Shaping a nanobody to a DUF3024 protein from Myroides

How can a binder cover a surface that mixes charged side chains, aromatic rings and exposed loop backbone? Nonpolar groups benefit from burial, while polar groups need new partners for the water they lose. This is the problem posed by a site on the DUF3024 domain-containing protein from Myroides. None of these binders has been made or assayed; all structures and binding effects are predictions.

Target sequence: MGKIVDFDEERIKQFVESLRSDDPEIRKKLDNDFDKDGNSYILVEVRPDWMDPSIIRRHPFAKFKFIGTQKIWKLYWLRANGKWQLYDPLLEVKDLDQIFEEIRKDPYGCFFG

Starting nanobody: EVQLVESGGGLVQPGGSLRLSCAASGFDFDISSMHWVRQAPGKGLEWIGRITYIGVTNYAPSLKSLVTISRDNSKNTLYLQMNSLRAEDTATYYCVRSEGPGGGGGLDHWGQGTTVTVSS

Here is the predicted structure of the unmutated complex.
Amino acid sequence: MGKIVDFDEERIKQFVESLRSDDPEIRKKLDNDFDKDGNSYILVEVRPDWMDPSIIRRHPFAKFKFIGTQKIWKLYWLRANGKWQLYDPLLEVKDLDQIFEEIRKDPYGCFFG
Amino acid sequence: EVQLVESGGGLVQPGGSLRLSCAASGFDFDISSMHWVRQAPGKGLEWIGRITYIGVTNYAPSLKSLVTISRDNSKNTLYLQMNSLRAEDTATYYCVRSEGPGGGGGLDHWGQGTTVTVSS
Repeated sequence: MGKIVDFDEERIKQFVESLRSDDPEIRKKLDNDFDKDGNSYILVEVRPDWMDPSIIRRHPFAKFKFIGTQKIWKLYWLRANGKWQLYDPLLEVKDLDQIFEEIRKDPYGCFFG
Repeated sequence: EVQLVESGGGLVQPGGSLRLSCAASGFDFDISSMHWVRQAPGKGLEWIGRITYIGVTNYAPSLKSLVTISRDNSKNTLYLQMNSLRAEDTATYYCVRSEGPGGGGGLDHWGQGTTVTVSS
């Protein structure tokens, strides 16, 4: 079976890689990854549990959802109550690079606190 | 336990500069986002800015040209550089850690503050 190359997934993978610390000791305390769920990509922080470091916790913080009929992306951030909220400052985006730049800058503290 | 200890406050003349420090302990500073907040006498809290654990800074628009936040993870120390100080910058300055990952959380640990007085 042939593999379909998902260029958007590869761009998201490269962005997530860019968030990872260059220091392996820091990566042991906090790392970055993502999960794919249908047309959604969920960015996570990866941390060992502070009580039992053999347990690895994955904490979501951003969600990108592709809307195929409109060919746009929607960006969500995770509220403290555990619910995803649409990121109002950057609605309906065609270019993932706009989302990547917004997350890096995090002007409202929605992604990195 | 989490501790944040500010230092470097004092009396400074208008137009002067000052650098505040915040010594952090009891948590993993290098993976924490940190804030500076101030409170002028008789006024409410005013957010100055923050630096994320990946090194990105954001500032209150009114202060953006006057302040710089930096961090030295090897010393577990947060810094606030202030320039062109005016009487309205007289305040107690607090070092603050934001709550947990995922954003949207509050500011969960505060230092005792260091007082800056700008007076001729």

Numbering runs sequentially along each chain and follows no antibody scheme. Mutations are always in the binder, whose binding loops are CDR1, CDR2 and CDR3. Each variant is built from and compared with the working design, the best so far.

What happens with Y to W at position 53, P to D at position 101 and G to W at position 102? Predicted binding is greatly reduced, with no reliable placement on the target. Originally, Y53 in CDR2 rests against target L30 and F112 and hydrogen-bonds to E45, while P101 in CDR3 meets target R47 and H59. Losing the hydroxyl, adding charge or adding bulk could each be responsible.

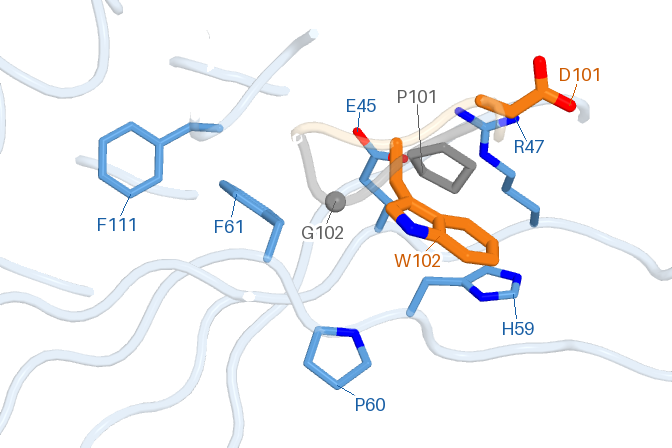
G to W at position 102 and P to D at position 101, overlaid on the earlier pose, with old side chains gray, new ones orange and target residues, including R47, H59 and F61, blue. Only one of the repeated predictions is pictured each time, with dashes for its possible hydrogen bonds; some don't hold up in repeat predictions, and the text doesn't count them.

How about I to M at position 31, S to I at position 98 and G to A at position 102? The variant comes out far behind in the prediction, and its pose is uncertain. Beforehand, I31 in CDR1 lies against target K29 and L30, and S98 in CDR3 against the target's terminal G113. Branched isoleucine may crowd that terminus, though the effects cannot be separated.

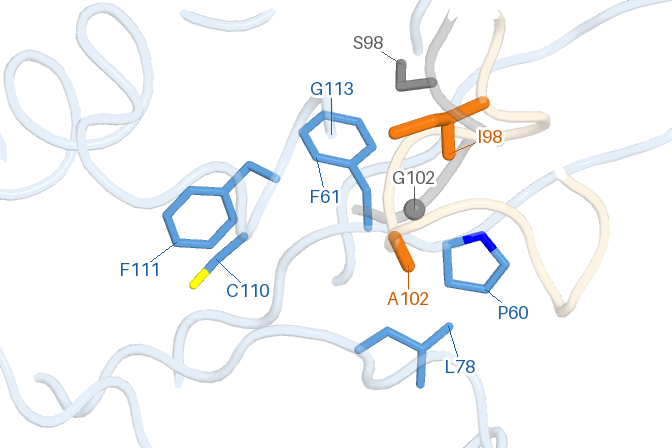
G to A at position 102 and S to I at position 98, near target F61, F111 and G113.

What follows from S to Y at position 32, G to L at position 104 and G to Y at position 106? Predicted binding is essentially unchanged, so the working design stays. Y32 grazes target R47, L104 brushes target Y108, and Y106 gains a contact with target A80. The binder's I31 backbone also bonds to target R47. Extra contacts need not bring a net gain.

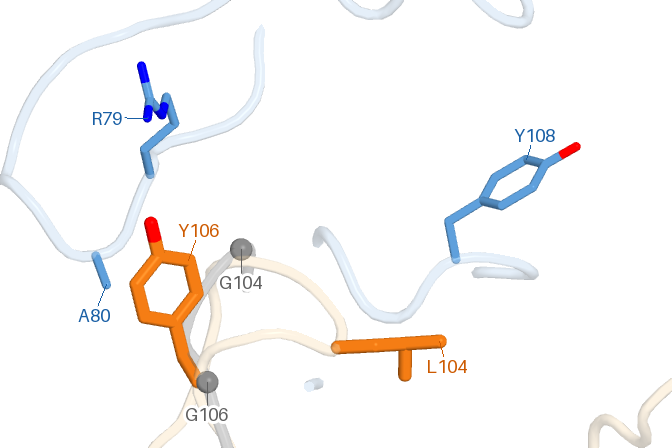
G to L at position 104 and G to Y at position 106, in the new pose near target R79, A80 and Y108.

And D to M at position 30, V to Y at position 56 and G to L at position 104? Computed binding stays about level, and none is kept. Position 30 trades a salt bridge with target K29 for nonpolar contact with I26. In CDR2, Y56 meets target R104 and K105 just as valine does, so the larger ring finds no new partner.

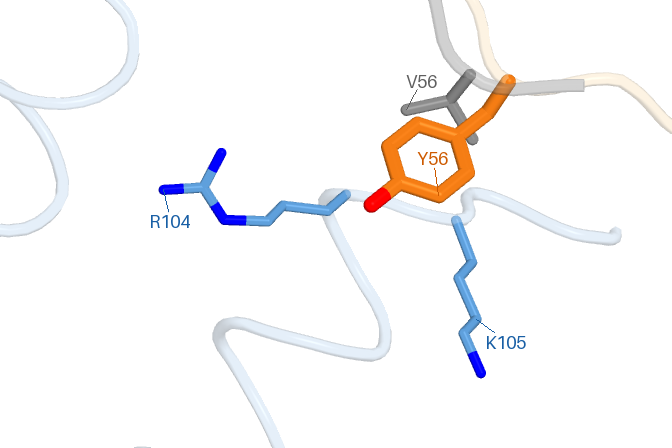
V to Y at position 56, beside target R104 and K105.

What about S to Y at position 32, T to A at position 52 and G to M at position 104? The modelled interaction gets stronger, and this becomes the working design. The new side chains hardly explain it: Y32 skims target R47, A52 eases away from target F112, and M104 has no steady partner. The benefit may be indirect, since the binder's I31 backbone now bonds to target R47, S33 settles against target G113 and P101 against target F61.

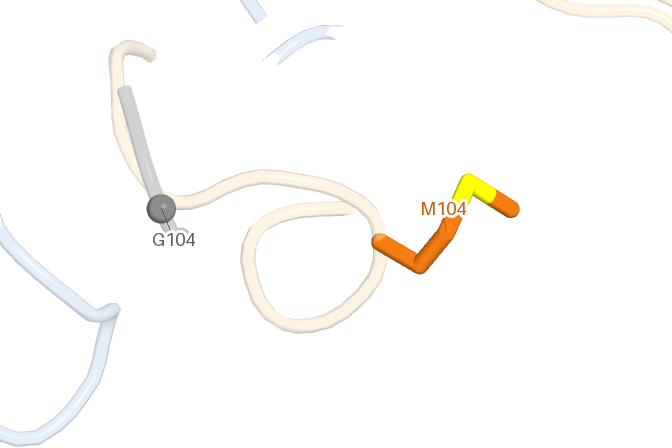
G to M at position 104 in the new pose, with no target residue close enough to draw.

What is the effect of I to Y at position 31, I to L at position 54 and S to T at position 98? Computed binding goes down sharply, leaving no dependable pose. The replaced residues all make contact: I31 with target K29 and L30, I54 with target F112, and S98 with target G113. Two mutations are chemically mild, but even a change in branching might spoil a close fit.

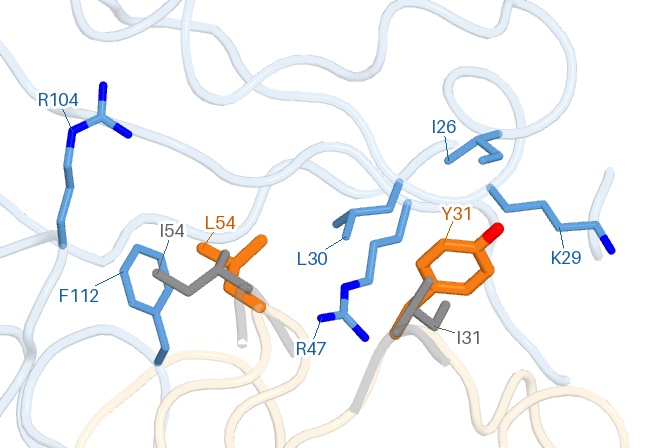
I to Y at position 31 and I to L at position 54, with target K29, L30 and F112.

How do R to Q at position 50, Y to H at position 53 and G to R at position 102 fare? The variant scores far below the working design and cannot be placed with confidence. R50 in CDR2 normally forms a salt bridge with target D106 and bonds to the target backbone at D106 and G113. Glutamine lacks its charge and reach, although either accompanying mutation could also be costly.

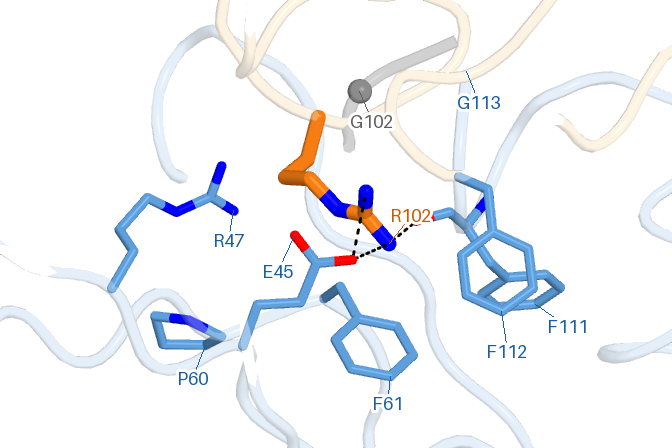
G to R at position 102, among target E45, R47, F61 and F112.

What comes of S to M at position 33 with R to K at position 50? The modelled interaction gets much weaker, with no clear pose. S33 in the working design hydrogen-bonds to the target backbone at F112 and G113, which a methionine side chain cannot do. Lysine keeps the charge at position 50 but lacks arginine's broad array of hydrogen-bond donors. Either loss may matter.

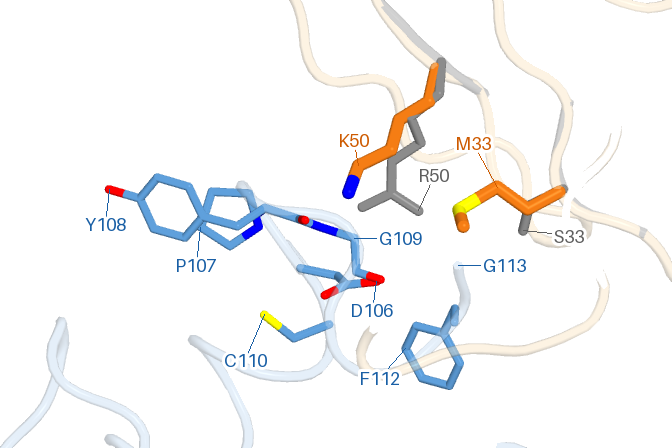
R to K at position 50 and S to M at position 33, overlaid on the earlier pose near target D106, F112 and G113.

Where do Y to M at position 53 and G to N at position 100 lead? Predicted binding is heavily reduced, and the placement becomes unreliable. Methionine offers neither the ring that meets target L30 and F112 nor a hydroxyl for target E45. G100 only brushes target G113, but its flexibility may help CDR3 turn.

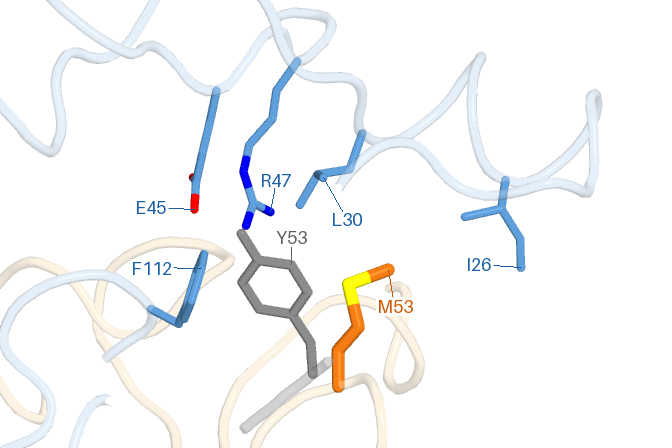
Y to M at position 53, overlaid on the earlier pose near target L30, E45 and F112.

What about S to N at position 33 and G to Y at position 103? This pair comes out far behind in the prediction, and the binder shifts. N33 keeps the bond to target F112 but loses G113. Position 103 exchanges a backbone bond with target G109 for one with E45, and its new ring meets target F112. The binder's D30 salt bridge to target K29 disappears, suggesting that the rearrangement costs more than it supplies.

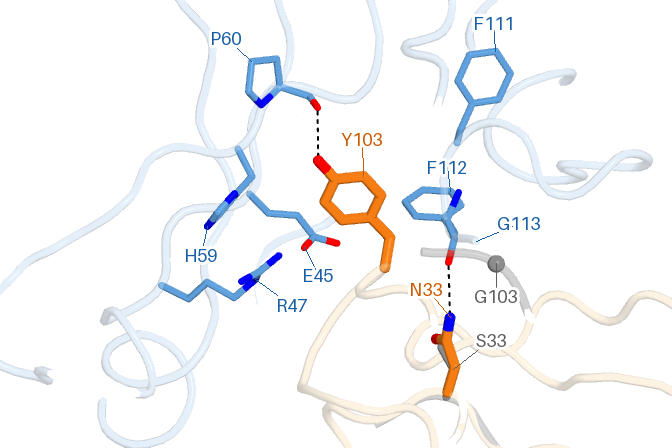
G to Y at position 103 and S to N at position 33, in the new pose near target E45, F112 and G113.

What happens with I to W at position 31, Y to E at position 32 and N to M at position 58? Computed binding drops steeply, and no trustworthy pose emerges. Tryptophan may be too large for isoleucine's place beside target K29 and L30. Position 32 has only slight contact with target R47 to lose, whereas methionine cannot reproduce the N58 amide's bond to the backbone of target K105.

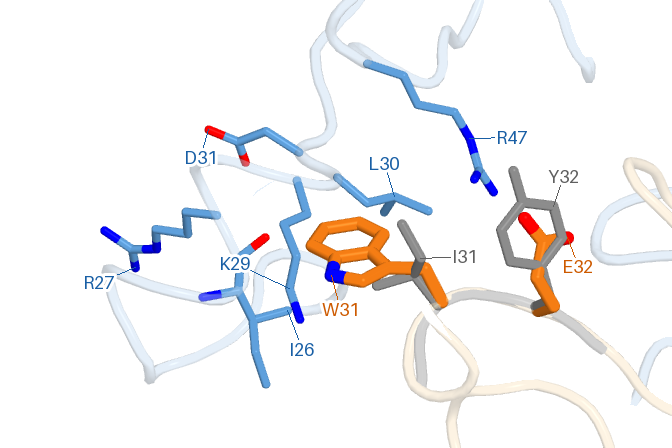
I to W at position 31 and Y to E at position 32, overlaid on the earlier pose near target K29, L30 and R47.

How about S to M at position 33, P to N at position 101 and G to F at position 106? The modelled interaction is far weaker, its geometry unresolved. The variant gives up the serine hydroxyl facing the target's terminal backbone and the rigid proline resting on target F61, both plausible costs. G106 makes only glancing contact with target A80 beforehand.

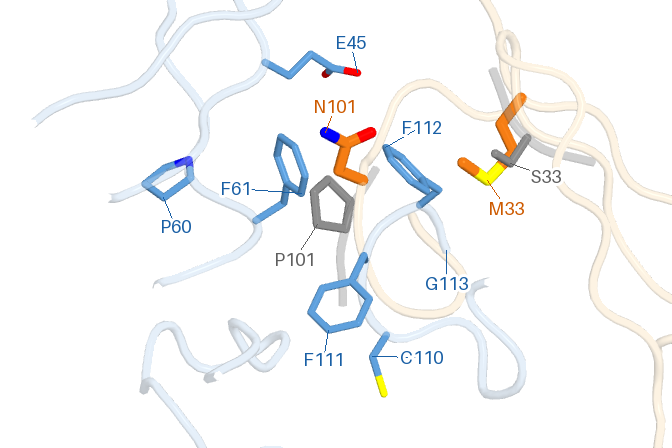
P to N at position 101 and S to M at position 33, with target F61, F112 and G113.

What follows from V to G at position 56, G to E at position 103 and G to F at position 106? Predicted binding is greatly improved, and all three enter the working design. E103 gives up glycine's backbone bond to target G109 but lies along target W77, R79 and A80, forming a salt bridge with R79 and a hydrogen bond to the A80 backbone. A carboxylate suits this combination of positive charge and exposed backbone. With G56 only skimming target R104 and K105, and F106 lacking a steady partner, glutamate is the likeliest contributor, though it is not isolated.

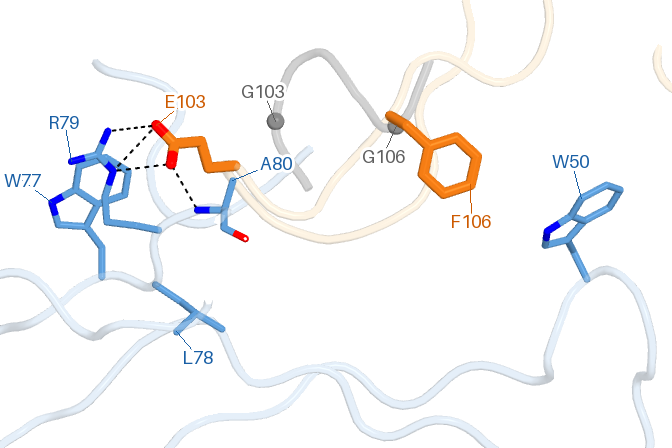
G to E at position 103 and G to F at position 106, in the new pose near target W50, W77, R79 and A80.

How do S to N at position 33, G to V at position 56 and E to G at position 103 fare? The variant scores far below the working design. N33 bonds to the target backbone at F112 and G113, and V56 meets target R104 and K105, but position 103 loses all steady contact. The gains apparently cannot offset this and the loss of the binder's R50 bonds to the backbone of target D106 and F112.

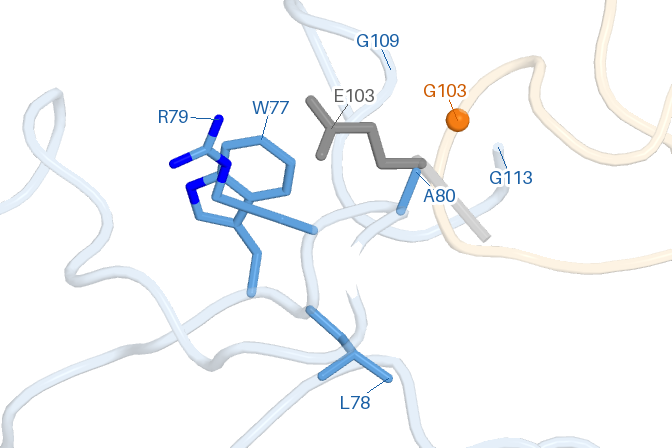
E to G at position 103, near target W77, R79 and A80.

What is the effect of G to S at position 105 and D to S at position 108? Computed binding goes up, and both are carried forward. S105 reaches target G113, while the binder's P101 gains contact with target E45 and its F106 with target W50. Position 108 has no steady target contact before or after, so any contribution may come through charge or loop shape.

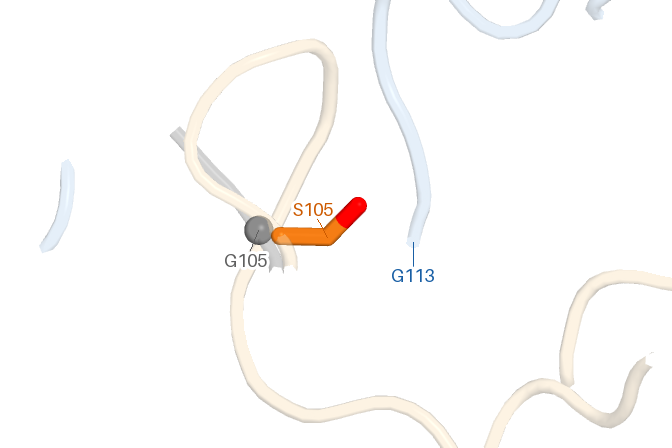
G to S at position 105, beside target G113.

What do G to V at position 56 and E to G at position 103 do by themselves? Predicted binding is reduced. V56 regains target K105, and G103 makes backbone bonds with target L78 and A80, but the salt bridge to R79 is gone. This supports keeping G56 and E103 as a pair, without dividing the credit between them.

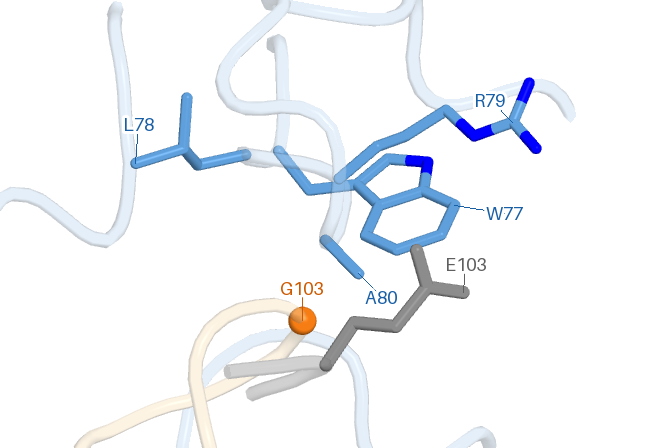
E to G at position 103, with target W77, L78, R79 and A80.

And Y to S at position 32, G to V at position 56 and E to A at position 103? The modelled interaction gets much weaker. A103 bonds through its backbone to target L78 but offers R79 no charge. S32 loses the light contact with target R47, and the binder's I31 backbone bond to that arginine vanishes too. That bond appears in both variants that introduce Y32, so tyrosine may help position CDR1.

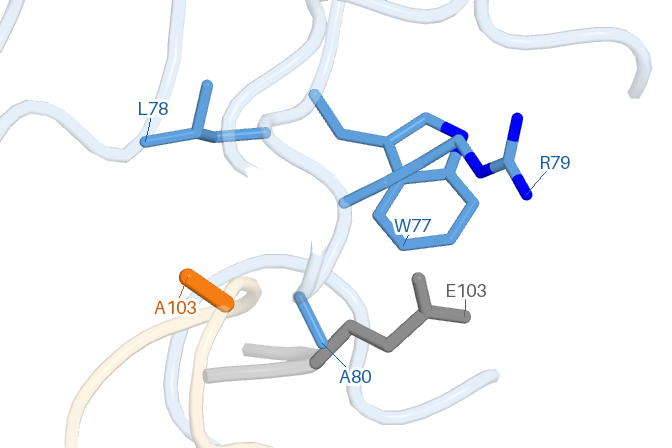
E to A at position 103, with target W77, L78, R79 and A80.

What comes of Y to S at position 53, P to E at position 101 and G to L at position 102? The variant falls far behind in the prediction, without a credible pose. Serine removes the ring beside target L30 and F112, and glutamate puts negative charge where proline meets target E45, H59 and F61. In the working design, G102 bonds backbone to backbone with target F111 and F112, a close approach that leucine may obstruct.

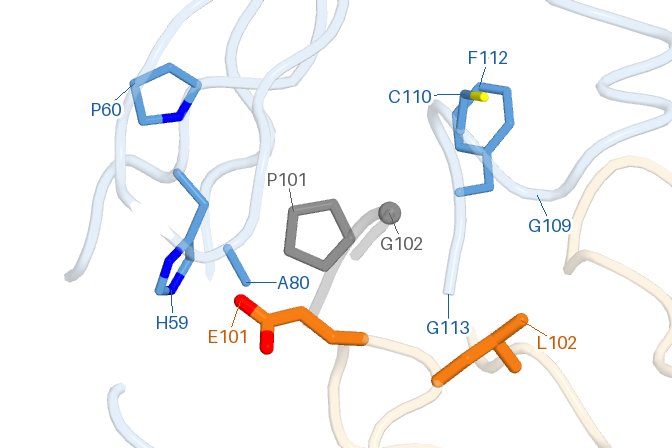
P to E at position 101 and G to L at position 102, overlaid on the earlier pose near target H59, P60 and F112.

What about D to F at position 28 and M to L at position 104? Computed binding goes down a long way. F28 reaches target I26 but forfeits the salt bridge to K29, while L104 loses methionine's contact with target A80. The binder's G102 bond to target F112 and S105 contact with target G113 also go, so the cause could lie in either loop.

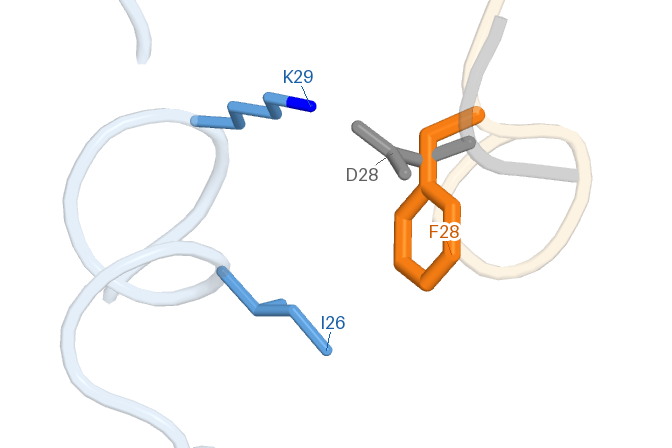
D to F at position 28, beside target I26 and K29.

The best design overall comes out far ahead of the start in the prediction. It carries S to Y at position 32, T to A at position 52, V to G at position 56, G to E at position 103, G to M at position 104, G to S at position 105, G to F at position 106 and D to S at position 108.

Final sequence: EVQLVESGGGLVQPGGSLRLSCAASGFDFDIYSMHWVRQAPGKGLEWIGRIAYIGGTNYAPSLKSLVTISRDNSKNTLYLQMNSLRAEDTATYYCVRSEGPGEMSFLSHWGQGTTVTVSS

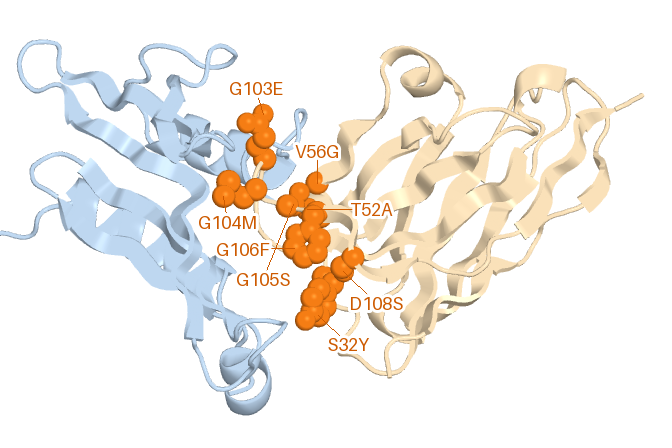
The whole final complex, with the target pale blue, the binder pale orange and side chains that differ from the start as orange spheres.

What does this target want from a binder? Because mutations come in groups, each preference is an inference. Around the target's terminal loop, the predictions favor arginine at binder position 50 to pair with target D106 and nearby backbone, small serines at positions 33 and 105 beside target G113, and isoleucine at position 54 against target F112. Tyrosine at position 53 supplies both a ring for target L30 and F112 and a hydroxyl for E45.

In CDR3, they favor proline at position 101 against target H59 and F61, glycine at position 102 for close backbone pairing, and glutamate at position 103 facing target R79 and A80. In CDR1, they favor an acid at position 28 and a medium-sized aliphatic side chain at position 31 beside target K29, with tyrosine at position 32 in support.

The predictions argue against any side chain at position 102, acids at position 101, larger residues at positions 31, 33 and 98, and replacement of the binder's R50 or Y53. Every variant containing one of these changes has far weaker predicted binding.